# Design review: a nanobody against a bacterial anti-sigma factor antagonist

The target was a bacterial anti-sigma factor antagonist. The site combined helical surface with neighbouring loops and mixed hydrophobic side chains with polar and acidic ones.

Target sequence: MSSTVSVLQPSGILDSTKVESFRQQVEEALAAGADIVLVDLQDISFIDSSGLGALVVVLKKVRAVDRRMYICSVNDQVRMLFELTSMDQVFSVLADRAEFEAKVLNAAE

Starting nanobody sequence: QVQLQESGGGLVQPGGSLRLSCAASGFTGEILAESWVRQAPGEGREWVSFIVISNGKTYYADSVKGRFTIARDNVKNTLYLLMDSLKSDDTAVYYCAKFVRLRAGTEGDYWGQGTQVTVSS

The predicted pose of the binder on its target:
């Protein structure tokens, strides 16, 4: 049985101006039946506290409906932000889409 | 009543140097990291540099590596950005930002109002 994956790829800076749009995209993915939400940060250069809060809020929403969320392709700024706030112990972070495919999609088969 | 005051911007020729300062007062939370972020006309904001307060480790965007240096004076609670070998691409409003742990265990950001750097040929 295959899992339905929705990939969200925000760009630029994830800050207060983008939080609502990002949350709405996650909500739409769940409503469309996504079993797994992958947040690909390869085009993100910076996340502020509003962006971090948005990631926490959407993680809670995904878990509340018994689905899974992964994050991949974090840069040095995002990685250090996660480490400073201990969110590296909360988020499921993978190196890139290839690791997601190998460890999550292919392993689940 | 947290206040961030940026200064040191201005007009400079290509190849020139500037030092930006960001003075802070009124903080009661724990500062975890400090950043410089810039915004060129018609562009989105671009991360420039980041310093982790607990260990002093610095990070730079590839576009500024080797030319810019982030530094902090812990006594004055002042953040600096030393900019050398300036190029026209560096023209932007530069903002300082502080990432802090709040008392409730959540995180917050404080932003300055920005200082203009113009590099004209």
């Amino acid at each position: 049985m295959s899992s339905t994956v929705s990939v969200l790829q925000p760009s630029g800076i994830l800050d207060s101006t983008k939080v609502e749009s990002f949350r709405q995209q996650v909500e739409e993915a769940l409503a469309a039946g996504a079993d797994i939400v992958l947040v690909d940060l390869q085009d993100i250069s910076f996340i502020d506290s509003s962006g971090l809060g948005a990631l926490v809020v959407v993680l809670k929403k995904v878990r509340a409906v018994d689905r899974r969320m992964y994050i991949c392709s974090v840069n040095d700024q995002v990685r250090m932000l996660f480490e400073l706030t201990s969110m590296d112990q909360v988020f499921s972070v993978l190196a890139d889409r290839a690791e997601f495919e190998a460890k999550v999609l292919n392993a689940a088969e | 009543q947290v206040q961030l005051q940026e200064s040191g911007g201005g007009l400079v020729q290509p190849g020139g140097s500037l030092r930006l300062s960001c003075a802070a007062s009124g903080f009661t939370g724990e500062i975890l990291a400090e950043s410089w972020v810039r915004q060129a006309p018609g562009e989105g904001r671009e991360w420039v540099s980041f310093i982790v307060i607990s260990n002093g480790k610095t990070y730079y965007a590839d576009s500024v590596k080797g030319r810019f240096t982030i530094a902090r004076d812990n006594v004055k609670n002042t953040l600096y950005l030393l900019m050398d070998s300036l190029k026209s691409d560096d023209t932007a409003v530069y903002y300082c930002a502080k990432f802090v742990r709040l008392r409730a265990g959540t995180e917050g950001d404080y932003w300055g109002q920005g200082t203009q750097v113009t590099v004209s040929s």

Nothing was tested at the bench, so all structures and binding outcomes here are computed predictions. Residues are numbered sequentially along each chain, without an antibody numbering scheme.

In the starting model, the nanobody's framework residues Val37, Trp47 and Trp111 gathered around target Phe46. In CDR2, Phe50 and Tyr59 lay against target Met80, while CDR3 reached target Asp48, Ser49, Leu81, Leu84 and Thr85. Each mutant was built on, and compared with, the best design up to that point, called the working design.

## 1. E107N + D109S

The CDR3 pair E107N + D109S was predicted to be advantageous. Binder Asp109 had placed a negative charge beside target Asp48. Serine removed it while keeping the backbone-mediated hydrogen bonds with target Ser49, and binder Trp111 gained a hydrogen bond to Asp48. Binder Asn107 only grazed target Thr85, where glutamate had rested. Relief of charge repulsion was a plausible cause, though the two substitutions were not separated here. Both entered the working design.

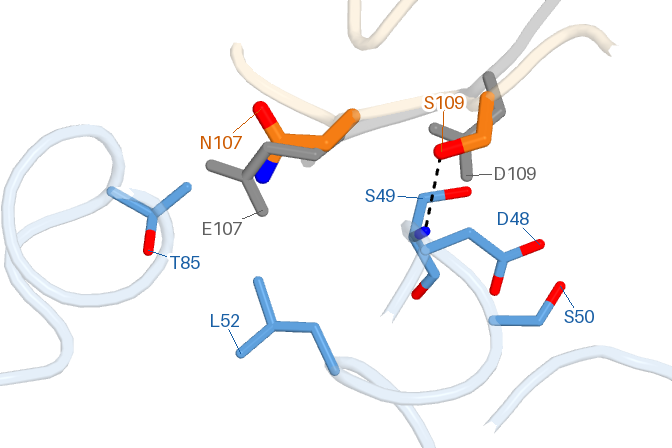
E107N + D109S near target Asp48, Ser49 and Thr85, with old side chains in gray, new ones in orange and target residues in blue. Dashes in these pictures mark polar contacts in a single prediction; a bond that most other predictions lack is treated as absent in the text.

## 2. S109Q

With S109Q, computed binding went down sharply. Glutamine lay against target Phe46 and Asp48 but gave up serine's hydrogen bonds with target Ser49. Binder Phe99 also lost touch with Ser49, and binder Trp111 lost its bond to Asp48, suggesting that the longer side chain unsettled its neighbours.

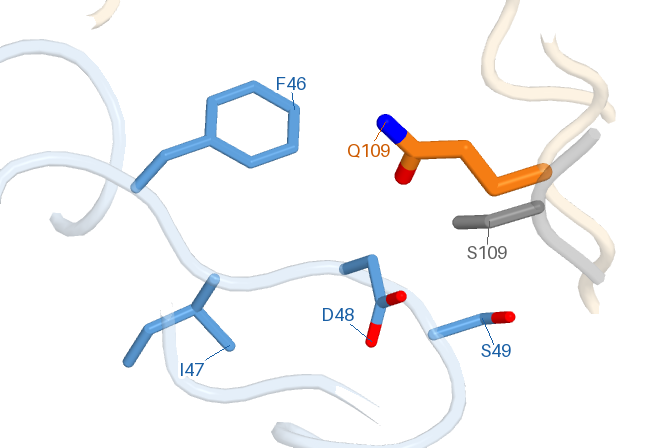
S109Q beside target Phe46, Asp48 and Ser49.

## 3. F99L + N107E

F99L + N107E, both in CDR3, was inferior by the score. The ring of binder Phe99 had spanned target Ser49, Leu81 and Thr85, whereas leucine reached only Leu81. Binder Glu107 restored the original contact with Thr85. The smaller hydrophobic footprint, the returning negative charge or both could have been responsible.

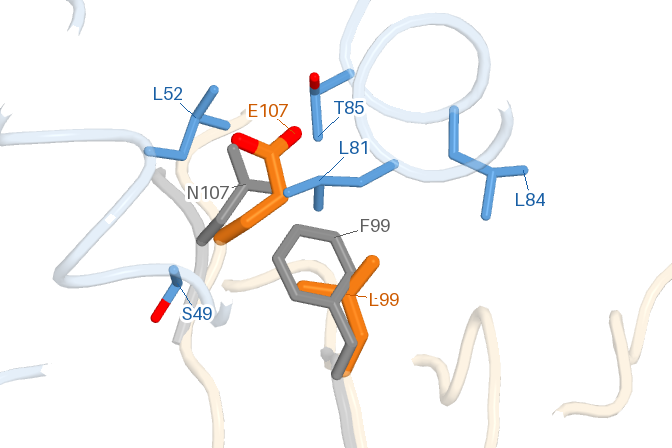
F99L + N107E with target Ser49, Leu81 and Thr85.

## 4. N55T + A97V + G108K

Together, N55T + A97V + G108K were predicted to boost binding. At the base of CDR3, Ala97 had scarcely reached target Phe46, and the larger valine settled against its ring. Binder Val52 also picked up target Leu84. Position 55 in CDR2 had no stable target contact before or after, and position 108 in CDR3 still only brushed target Ser49. Fuller packing around Phe46 was the most visible explanation, but no mutant isolated it. All three substitutions were carried forward.

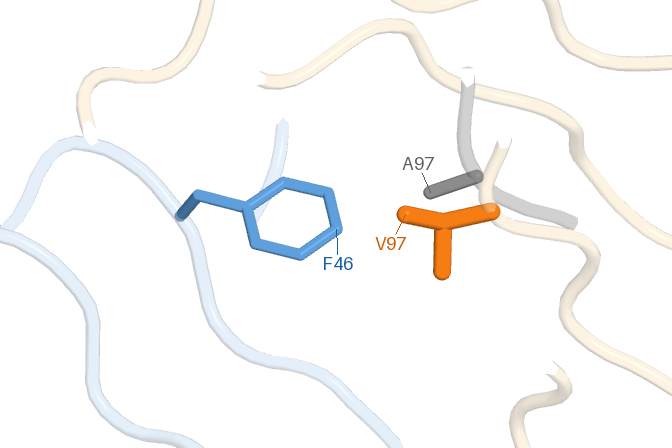
A97V next to target Phe46.

## 5. F99I + S109Y

F99I + S109Y was expected to hurt badly. The mutant could not be placed reliably on the target, so its contacts were unknown. It had given up an aromatic ring covering target Ser49, Leu52, Leu81 and Thr85 and put a bulky one where serine had fitted beside target Asp48. Either change might have disrupted the seating of CDR3.

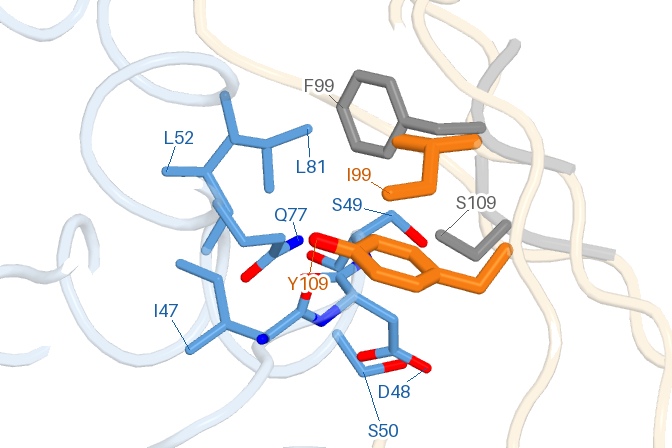
F99I + S109Y laid onto the earlier design's pose, with target Asp48, Ser49, Leu52 and Leu81.

## 6. S109D

The reversion S109D was predicted to be severely damaging. Aspartate kept the hydrogen bonds with target Ser49 but again brought like charge close to target Asp48. Binder Trp111 lost its bond to Asp48, and binder Val37 left target Ile13. This single substitution showed that serine at 109 mattered in its own right, with aspartate's charge and extra bulk both possible liabilities.

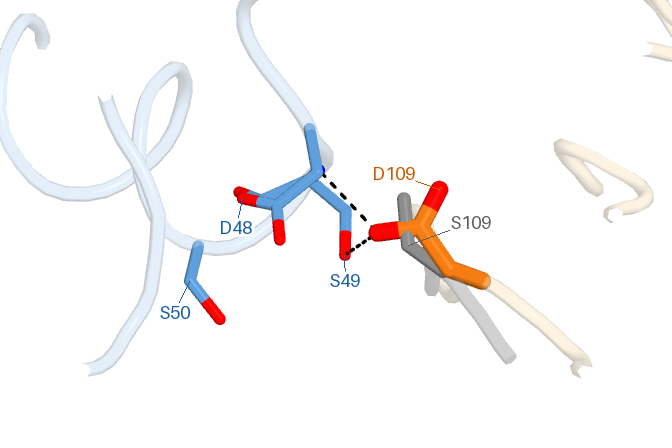
S109D alongside target Asp48, Ser49 and Ser50.

## 7. S109N

S109N was far inferior by the score. No dependable bound arrangement emerged to show what replaced serine's contacts with target Asp48 and Ser49. Because asparagine resembles aspartate in size but is neutral, charge repulsion alone could not account for the preference at this position. Limited room seemed a likely factor.

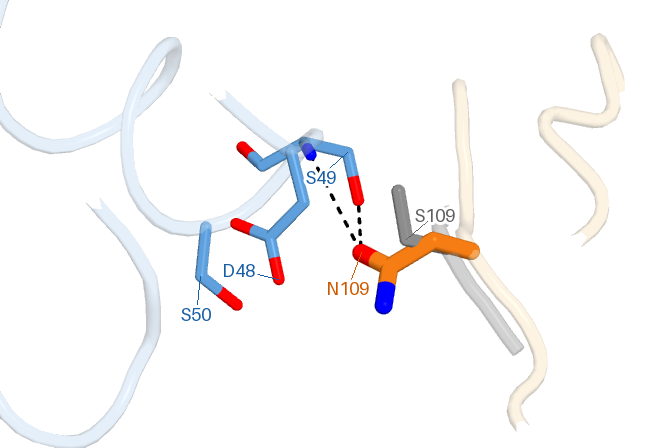
S109N with target Asp48, Ser49 and Ser50.

## 8. F50V

Computed binding went down steeply with F50V in CDR2. Phenylalanine had covered both Gln77 and Met80 on the target, while valine retained only Met80. Being hydrophobic was apparently insufficient here without the reach and broad face of the ring.

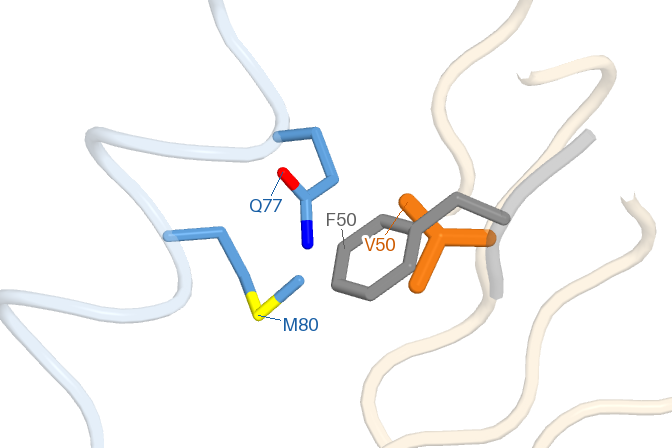
F50V opposite target Gln77 and Met80.

## 9. N107M + K108S + S109K

The CDR3 mutant N107M + K108S + S109K was predicted to diminish binding greatly. Its position on the target was too uncertain to interpret. Binder residues 107 and 108 had made only glancing contacts, so loss of the hydrogen-bonded Ser109 was the leading suspect, though an unproven one. Nothing suggested that a lysine there could exploit the charge of target Asp48.

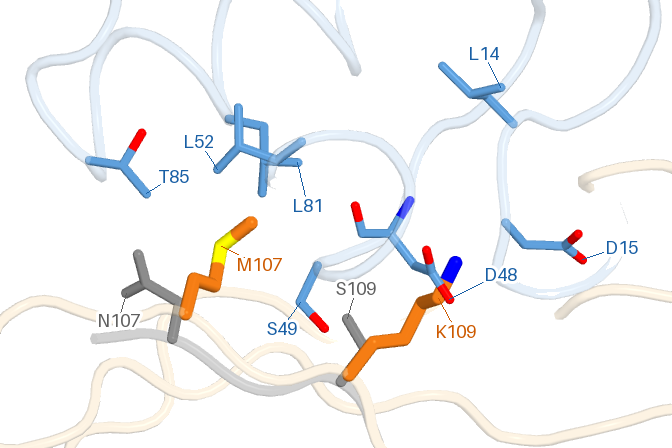
N107M + S109K superimposed on the earlier design's pose, with target Asp48, Ser49, Leu52 and Thr85.

## 10. F99K

F99K was expected to hurt binding severely, and it yielded no trustworthy model of the complex. Binder Phe99 had occupied a largely uncharged patch formed by target Ser49, Leu52, Leu81 and Thr85. Lysine probably could not reproduce that packing, and burying its charge among leucines would be costly.

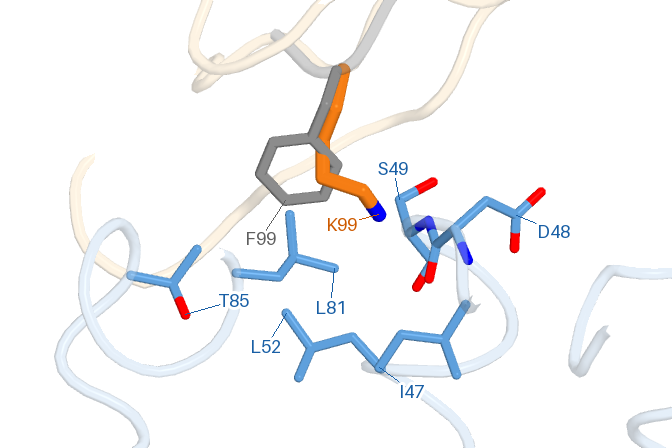
F99K laid onto the earlier design's pose, among target Ser49, Leu52, Leu81 and Thr85.

## 11. S109T

S109T was predicted to be highly damaging. Threonine preserved the hydrogen bonds with target Ser49 but no longer packed against it. Binder Val97 came away from target Phe46 and binder Val52 from target Met80, while binder Arg45 replaced Val37 at target Ile13. One added methyl group seemed enough to shift the wider interface, consistent with a tight space at 109.

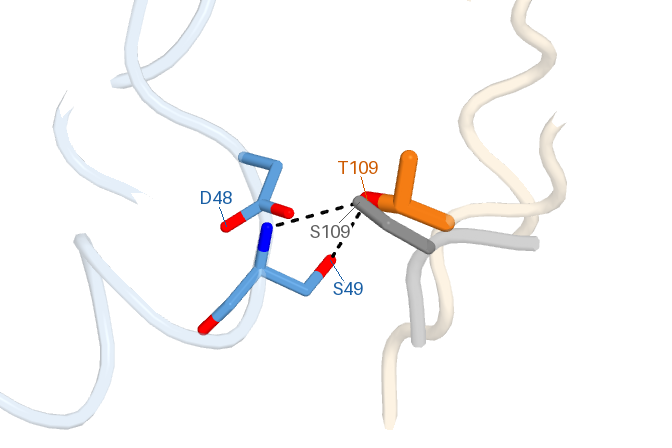
S109T beside target Asp48 and Ser49.

## 12. A33G + N107D

A33G + N107D sent computed binding down by a wide margin. In CDR1, glycine lost alanine's faint contact with target Leu84, and in CDR3, Asp107 remained peripheral. The larger changes were indirect: binder Phe99 moved from target Ser49 and Thr85 to Phe46 and Asp48, and binder Phe50 lost target Met80. Added flexibility or added negative charge could have caused this rearrangement.

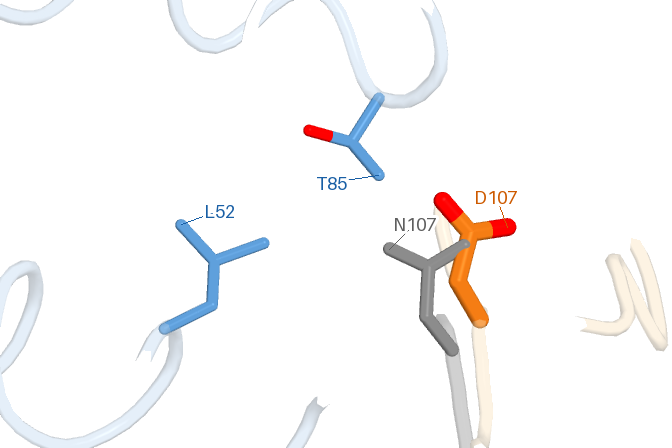
N107D near target Leu52 and Thr85.

## 13. S35L

S35L in CDR1 was predicted to diminish binding. Serine had sat against target Phe46, whereas leucine only skimmed Phe46, Gln77 and Met80. Binder Arg45 lost a salt bridge with target Asp15, though it gained a backbone hydrogen bond to target Ser45, and several packing contacts were exchanged. The larger side chain appeared to displace its surroundings without fitting closely itself.

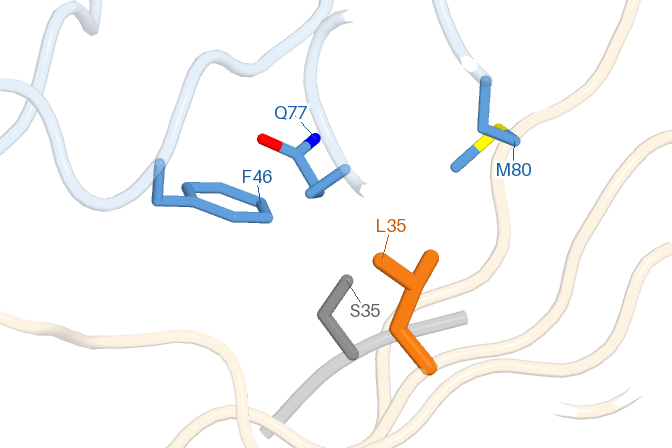
S35L with target Phe46, Gln77 and Met80.

## 14. Y59K + K108T + S109N

By the score, Y59K + K108T + S109N was greatly inferior. In CDR2, Lys59 formed a salt bridge with target Asp76 but lost tyrosine's contact with target Met80. Binder Thr108 stayed marginal, and binder Asn109 hydrogen-bonded to target Ser49 without packing against it. Since S109N alone had carried a large penalty, it could have masked any benefit from the new charge pair.

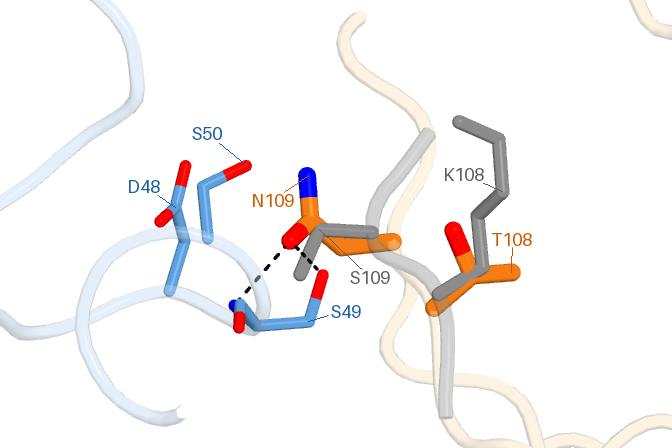
K108T + S109N near target Asp48, Ser49 and Ser50.

## 15. A33M

A33M was predicted to be tolerated, leaving computed binding essentially unchanged. Methionine extended from CDR1 onto target Met80 and Leu84, where alanine had only grazed Leu84, while binder Val37 lost target Ile13. The extra hydrophobic contact brought no evident net gain, and the working design kept Ala33.

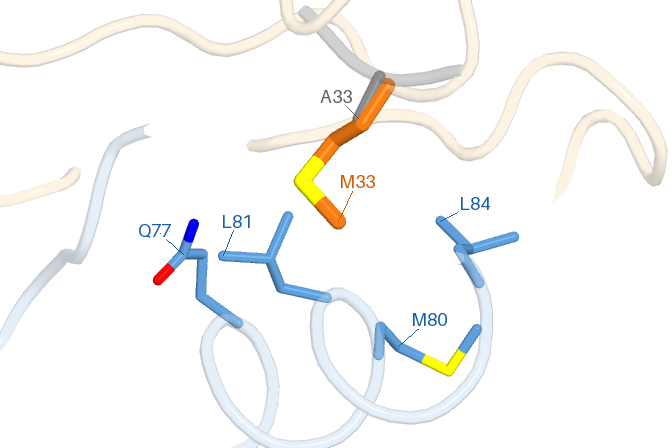
A33M facing target Gln77, Met80, Leu81 and Leu84.

## 16. F50L + F99S + R101W

F50L + F99S + R101W was expected to hurt heavily. No reliable placement was found for the mutant. It had removed the rings of binder Phe50 and Phe99, along with CDR3's Arg101, which had hydrogen-bonded to the backbone of target Leu84. The outcome agreed with the single substitutions at 50 and 99 but said little about position 101 itself.

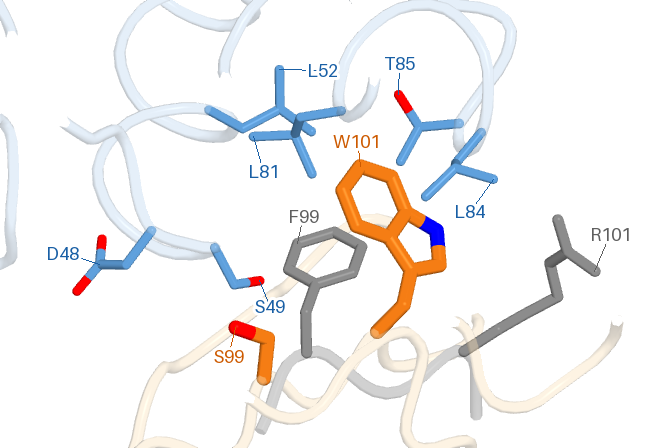
F99S + R101W with target Ser49, Leu81, Leu84 and Thr85.

## 17. S109L

With S109L, computed binding went far down, and the bound geometry was left unresolved. Leucine is bulkier than serine and has no hydroxyl, so it was probably a poor match for the close, polar contact with target Asp48 and Ser49.

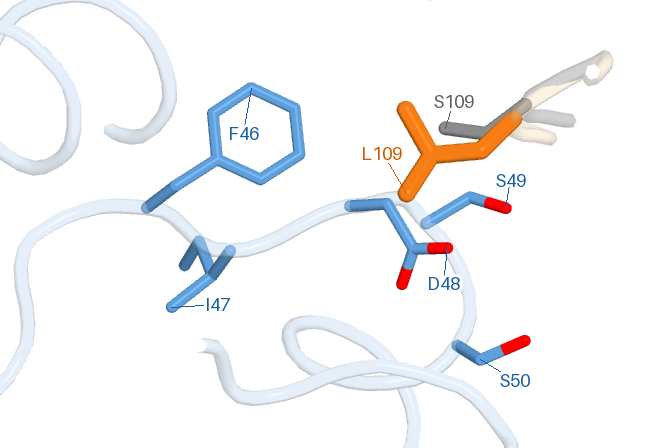
S109L overlaid on the earlier design's pose, beside target Phe46, Asp48 and Ser49.

## 18. Y59R

Y59R in CDR2 was expected to help. Tyrosine had lain against target Asp76 and Met80; arginine left Met80 but stayed on Asp76 and added a salt bridge to it. Binder Ala33, Arg45 and Trp47 gained contacts with target Met80, Ile13 and Gln77, respectively, while binder Val37 left Ile13 and binder Val52 left target Leu84. Charge complementarity was the likeliest reason for the gain, and the substitution joined the working design.

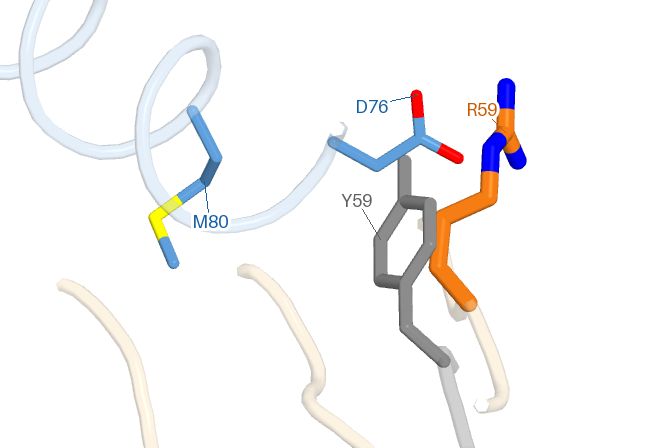
Y59R with target Asp76 and Met80.

## 19. S35W + F50S

S35W + F50S was predicted to be strongly damaging. Binder Trp35 kept serine's contact with target Phe46 and also reached Met80 and Leu81. However, binder Ser50 retained only Met80 from phenylalanine's span across target Asp76, Gln77 and Met80, and binder Ala33 lost Met80. A ring at 35 apparently could not replace the one at 50, and its bulk may have imposed a cost of its own.

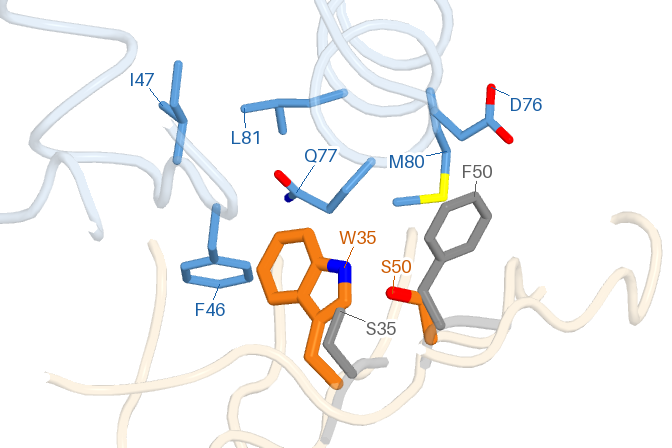
S35W + F50S among target Phe46, Asp76, Gln77, Met80 and Leu81.

## The resulting design

The best design was mutant 18, which carried N55T + Y59R + A97V + E107N + G108K + D109S relative to the start. It was far superior to the starting nanobody by the score, and its interface was predicted with confidence.

Final sequence: QVQLQESGGGLVQPGGSLRLSCAASGFTGEILAESWVRQAPGEGREWVSFIVISTGKTRYADSVKGRFTIARDNVKNTLYLLMDSLKSDDTAVYYCVKFVRLRAGTNKSYWGQGTQVTVSS

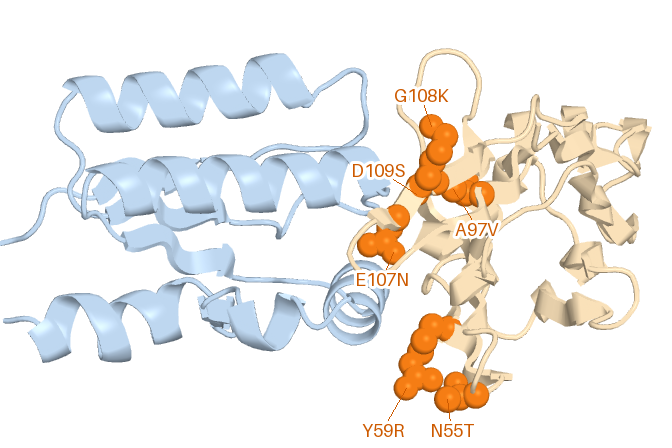
The whole final complex, with the target in pale blue, the binder in pale orange and side chains that differ from the start as orange spheres.

## What the predictions favored

The clearest preference was for serine at binder position 109, against target Asp48 and Ser49. Every replacement tried was larger, and acidic, neutral polar and hydrophobic ones each fared much worse on their own, even when the hydrogen bonds survived.

The predictions also favored phenylalanine at binder positions 50 and 99, the first across target Asp76, Gln77 and Met80 and the second across target Ser49, Leu81 and Thr85. Arginine at binder position 59 supplied a positive partner for Asp76. Target Phe46 was enclosed by binder Ser35, Val37, Trp47, Val97 and Trp111, and binder Arg45 paired with target Asp15. The framework residues among these were never varied, and Val97 arrived only with other substitutions, so their individual value remained an inference.

The changes to avoid, by these predictions, were extra bulk or negative charge at binder position 109, loss of the rings at 50 or 99, and a large side chain at 35. The favored binder kept small residues where the fit seemed close, laid aromatic rings over the target's helical surface and met Asp76 with a positive charge.